# Nanobody variants against a Phyllobacteriaceae response regulator

The target is a response regulator from Phyllobacteriaceae, possibly a single domain of it.

Target sequence: MRILLLEDEFLIAMDVEQLCRDNGAREVVTVKDLDEIEQDKVAENFDAAILDVMVSGTSTLGFARRIRAQRLPFIFASGYTDMDEVFQTFPGIPVVDKPYSGGDLIEALAAAISRLRGSGRV

Starting nanobody (VHH): QVQLVESGGGVVQPGRSLRLSCAASGFVDRIVWEGWYRQAPGKQRELVASITVASGSTNYADSVKGRFTISRDNSKNTMYLQMNSLKPEDTAVYYCATVVKLGYGYEWYWGQGTQVTVSS

The site runs from a target helix carrying D84, F87 and Q88, through a loop around P91 and the V95–D97 strand, to helical residues D104 through R115. Numbering is sequential along each chain, not by an antibody scheme. All structures and outcomes here are computed, and none is measured experimentally.

Each trial mutates the working design, meaning the best variant so far.

## The F87 patch and the neighboring strand

Trial 1 combines V32I in CDR1 with W108S in CDR3 and is strongly disfavored by the calculation. Binder W108 originally lies against target F87, P91 and G92, while V32 only grazes F87. The variant has no reliable pose. Losing the large ring is a plausible cause, though the mutations are not separated.

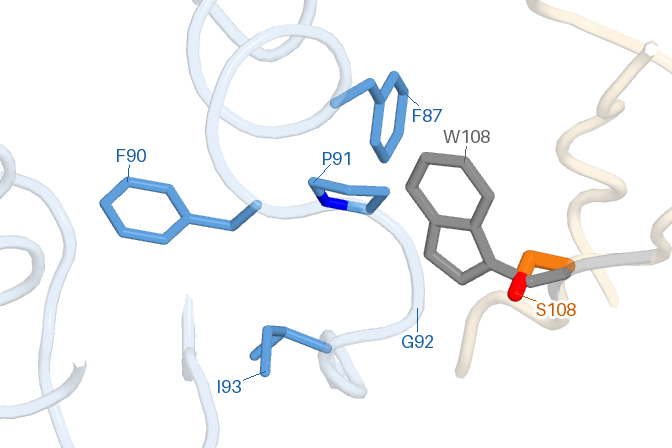
W108S overlaid on the earlier pose near target F87, P91 and G92, with the old side chain gray, the new one orange and target residues blue. Only one of the repeated predictions is pictured each time, with dashes for its possible hydrogen bonds; the discussion ignores those that don't recur across predictions.

Trial 2, Y106K in CDR3, is computed to be neutral. Lysine keeps the tyrosine's packing against target F87, V95 and D97 and its backbone hydrogen bond with V95. It adds a salt bridge to D97, and binder W108 gains a hydrogen bond to the target I93 backbone. These additions bring no evident benefit, and the mutation is not kept.

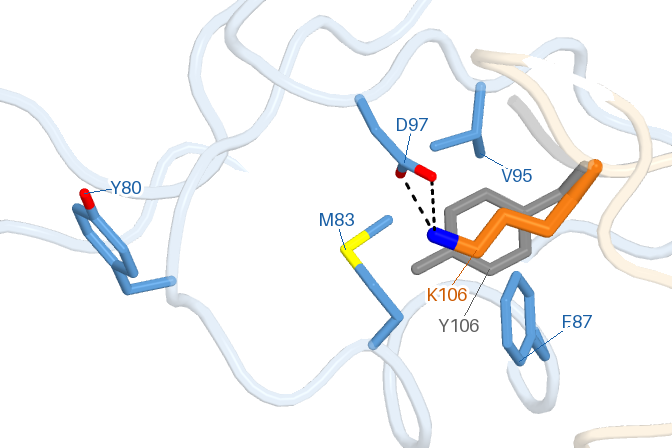
Y106K beside target F87, V95 and D97.

Trial 3 pairs W33Q in CDR1 with G105E in CDR3 and underperforms badly in silico. Beforehand, binder W33 covers target D84, F87 and Q88, and G105 brushes the strand. The model cannot place the variant confidently, perhaps because aromatic surface is lost or because a carboxylate lands near acidic target residues.

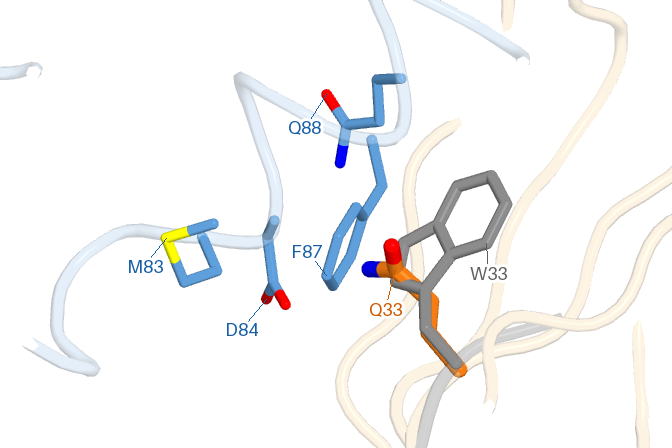
W33Q superimposed on the earlier pose, with target D84, F87 and Q88.

Trial 4, G105I, is predicted to be helpful and becomes the working design. Where glycine hardly reaches target V95–D97, isoleucine rests against target D104, and binder Y104 shifts its packing from that aspartate to target D97. The branched side chain probably fills space that glycine leaves empty.

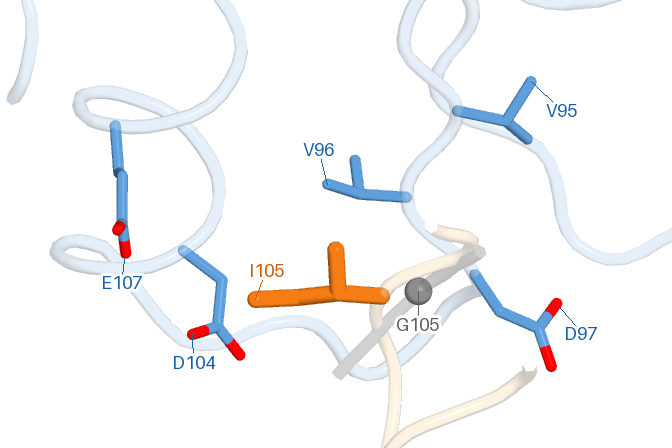
G105I among target V95, V96, D97 and D104.

Trial 5 makes Y104S and Y106K in CDR3, and the calculation favors the pair. Binder Y104 lies along target D97–Y100. Serine keeps its backbone hydrogen bond with D97 and its contact with Y100, and adds backbone and side-chain hydrogen bonds to target D104. Binder K106 again forms a salt bridge with target D97, I105 reaches target A108, and K101 loses its packing on D97. Since Y106K alone is neutral in an earlier background, the serine may be what helps, although the two could cooperate. Both are carried forward.

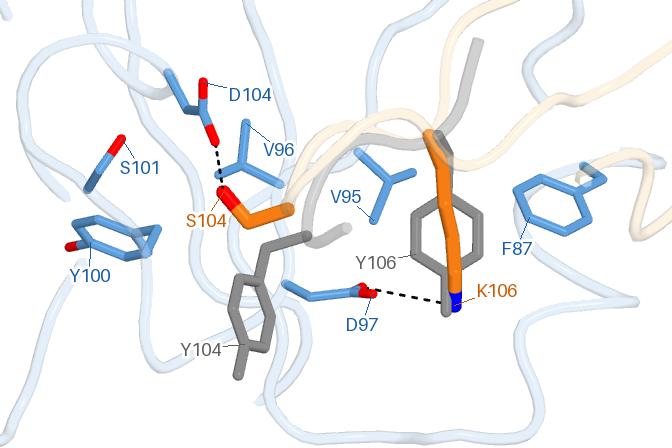
Y104S and Y106K with target V95, D97, Y100 and D104.

## The P91 loop and the acidic flanks

Trial 6, W108L, is computed to be unfavorable. Leucine still touches target F87 but gives up P91, G92 and the hydrogen bond to the I93 backbone, which an aliphatic side chain cannot donate. Contacts also shift along the helix: binder W33 and S50 gain hydrogen bonds to target D84, T52 loses its own, and W33 and N59 leave target Q88. Tryptophan stays.

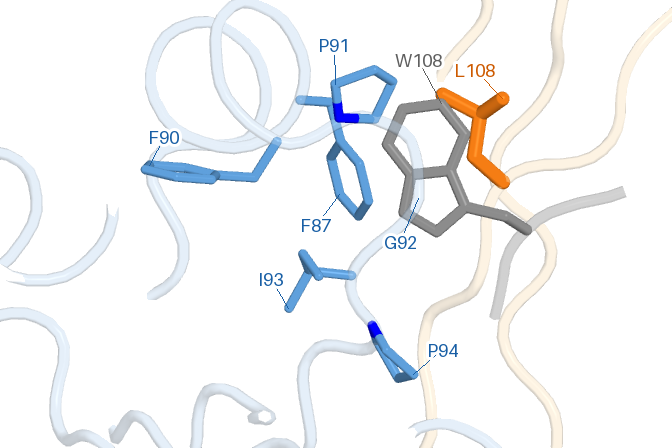
W108L facing target F87, P91, G92 and I93.

With S50L in CDR2 and S104D in CDR3, trial 7 is far less likely to bind, by the model. No dependable pose emerges. In the working design, binder S50 skims target Q88 and S104 hydrogen-bonds to target D104. An aspartate between target D97 and D104 may be repelled, and leucine may crowd Q88.

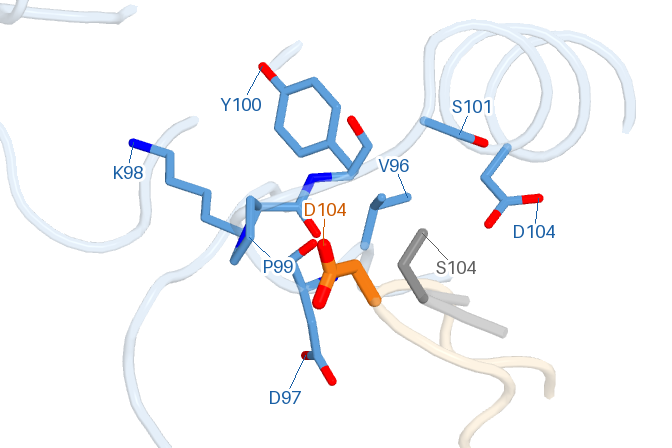
Binder S104D placed on the earlier pose, near target D97, Y100 and D104.

Trial 8, T52R in CDR2 with K101F in CDR3, is predicted to be very harmful. Arginine trades threonine's hydrogen bond to target D84 for salt bridges with D82 and D84. Phenylalanine touches target D97 but loses lysine's salt bridge there, and binder W33 parts from target Q88. Replacing a charge partner with a nonpolar ring may outweigh the new ion pairs, or the long arginine may itself fit poorly.

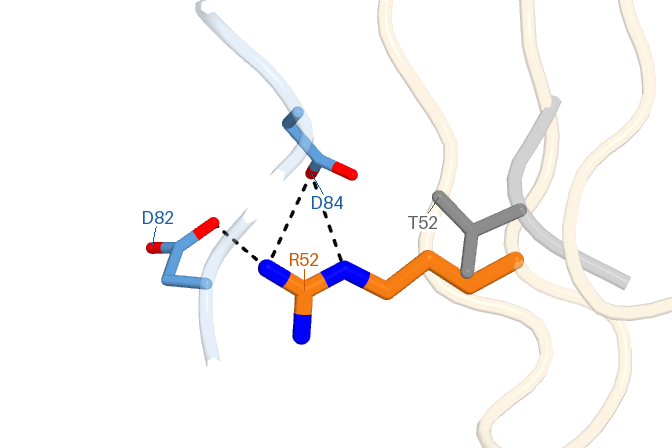
T52R next to target D82 and D84.

Trial 9 introduces S104G and I105E, which the calculation heavily disfavors. The mutations remove the hydroxyl that bonds to target D104 and the hydrophobic side chain lying on target D104, E107 and A108. The variant's pose is uncertain, but a looser loop and added negative charge beside an acidic helix could both contribute.

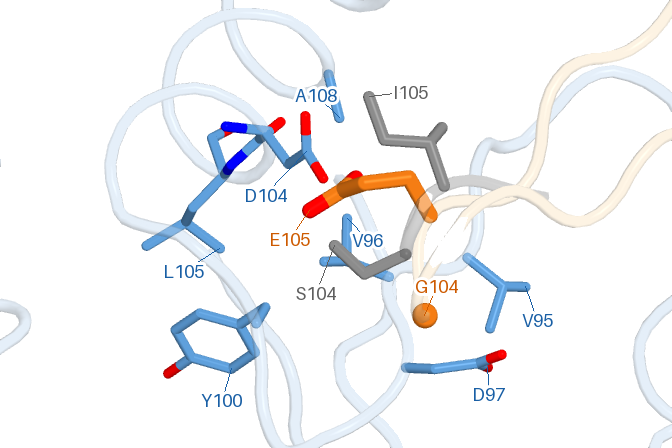
S104G and I105E mapped onto the earlier pose, with target D97, D104 and A108.

## The aromatic center and its surroundings

In trial 10, W33S is computed to be highly unfavorable. Tryptophan sits against target F87 and Q88, whereas serine makes no lasting contact. This mutation stands alone, so the loss traces to binder position 33, which appears to need a broad side chain to reach the helix.

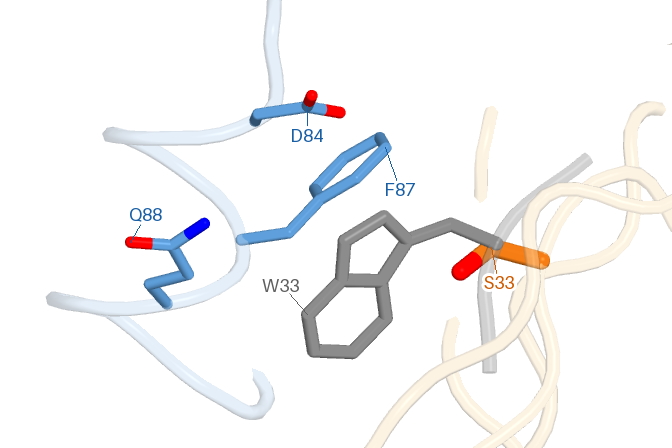
W33S opposite target D84, F87 and Q88.

Trial 11, G103N in CDR3, is predicted to be harmless but no help, and is not adopted. Both residues only graze target D104, suggesting that this position lies at the margin of the interface.

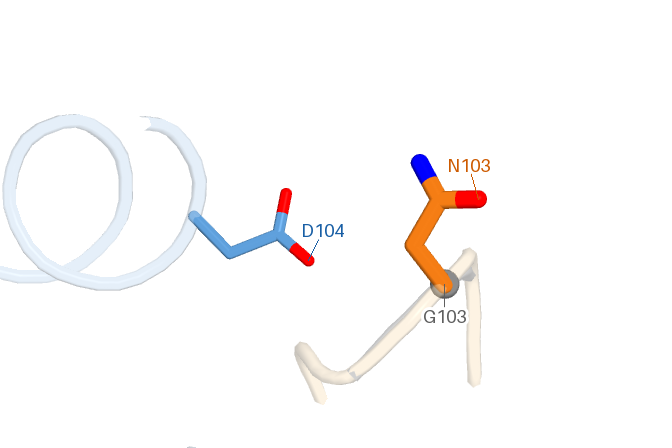
G103N near target D104.

Trial 12, W108Y, underperforms by a wide margin in silico. With tyrosine, the model finds no convincing pose. Aromatic character alone thus seems insufficient: the fused indole may be needed to span target F87, P91 and G92 while pointing its NH at the I93 backbone. The contacts do not explain why tyrosine fares worse than leucine.

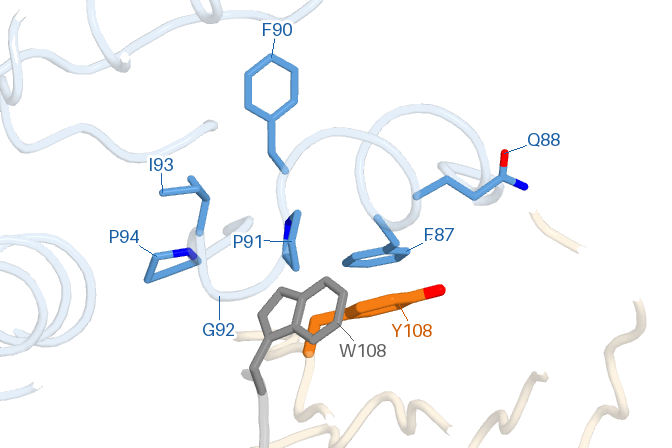
W108Y with target F87, P91, G92 and I93.

Trial 13 joins W33Y to S57A in CDR2 and performs about as well as the working design in silico. Tyrosine preserves the packing on target F87 and Q88, so at this position a smaller ring seems adequate. Binder position 57 makes no stable contact in either form, while T52 gains packing against target D84. Neither mutation is retained.

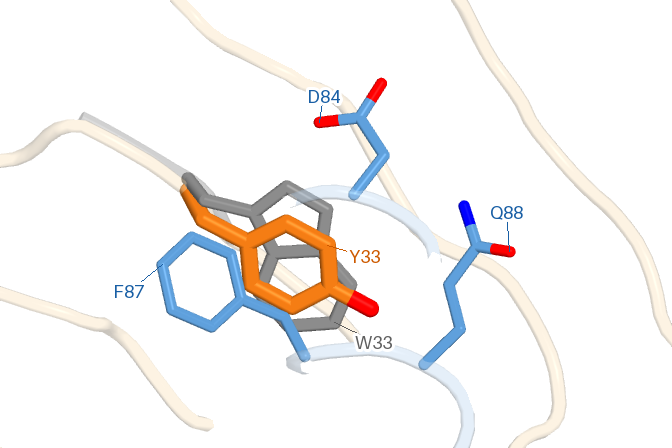
W33Y alongside target D84, F87 and Q88.

## CDR3 and CDR2 across the site

Trial 14, V99T with S104L in CDR3, is sharply disfavored by the calculation. Binder V99 normally meets target F87, and S104 sits among target D97, Y100 and D104. The variant cannot be placed reliably. One mutation puts a hydroxyl at a hydrophobic contact and the other removes one from a polar contact, so either could be responsible.

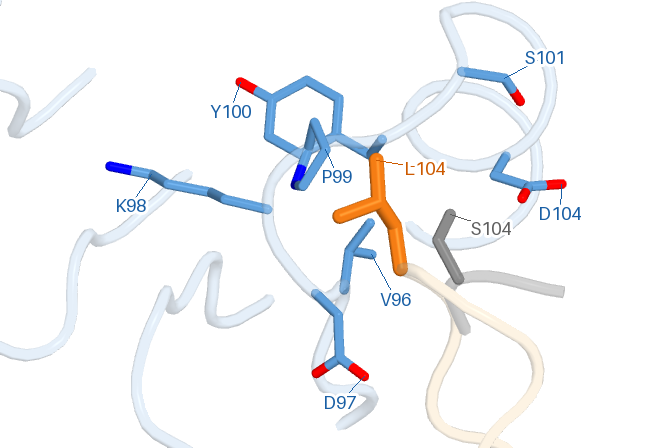
S104L overlaid on the earlier pose, with target D97, Y100 and D104.

Trial 15 combines T52N in CDR2 with E107D in CDR3 and is much more likely to bind, by the model. Asparagine keeps the hydrogen bond to target D84 and also packs against it. Binder E107 has no persistent partner, but the shorter aspartate rests on target P94 and forms a salt bridge with target R115. Binder W33 also gains packing on target D84, and S104 on target D97. Both mutations keep the chemical class, which suggests a better geometric fit, though their shares are unknown. Both are kept.

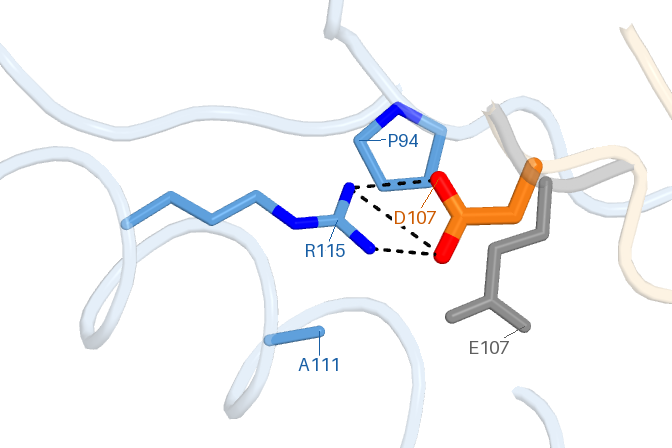
Binder E107D with target P94, A111 and R115.

## The whole interface

The best design overall comes from trial 15 and carries T52N, Y104S, G105I, Y106K and E107D. It far outperforms the start in silico, and its interface is predicted with confidence.

Final sequence: QVQLVESGGGVVQPGRSLRLSCAASGFVDRIVWEGWYRQAPGKQRELVASINVASGSTNYADSVKGRFTISRDNSKNTMYLQMNSLKPEDTAVYYCATVVKLGSIKDWYWGQGTQVTVSS

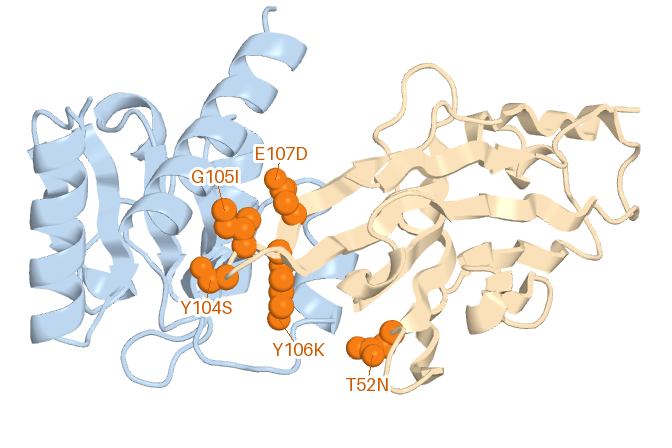
The final complex, with the target pale blue, the binder pale orange and side chains that differ from the start as orange spheres.

The predictions favor an aromatic center around target F87 and P91, with tryptophan at binder position 108 and tryptophan or tyrosine at 33. Binder V99 and framework Y37 and W110 complete this patch, while L47, S50 and N59 meet target Q88, though none of these is varied alone.

Along the target strand, the favored CDR3 makes backbone hydrogen bonds from positions 104 and 106. It offers serine at 104 to target D104, a hydrophobic isoleucine at 105, and lysines at 101 and 106 to target D97, although tyrosine also serves at 106. At the edges, the model prefers asparagine at 52 facing target D84 together with aspartate at 107 facing target R115.

The clearest predicted liabilities are serine at binder position 33 and leucine or tyrosine at 108. Paired mutations also argue, less directly, against acidic residues at 104 or 105, against glycine or leucine at 104, and against removing the positive charge at 101.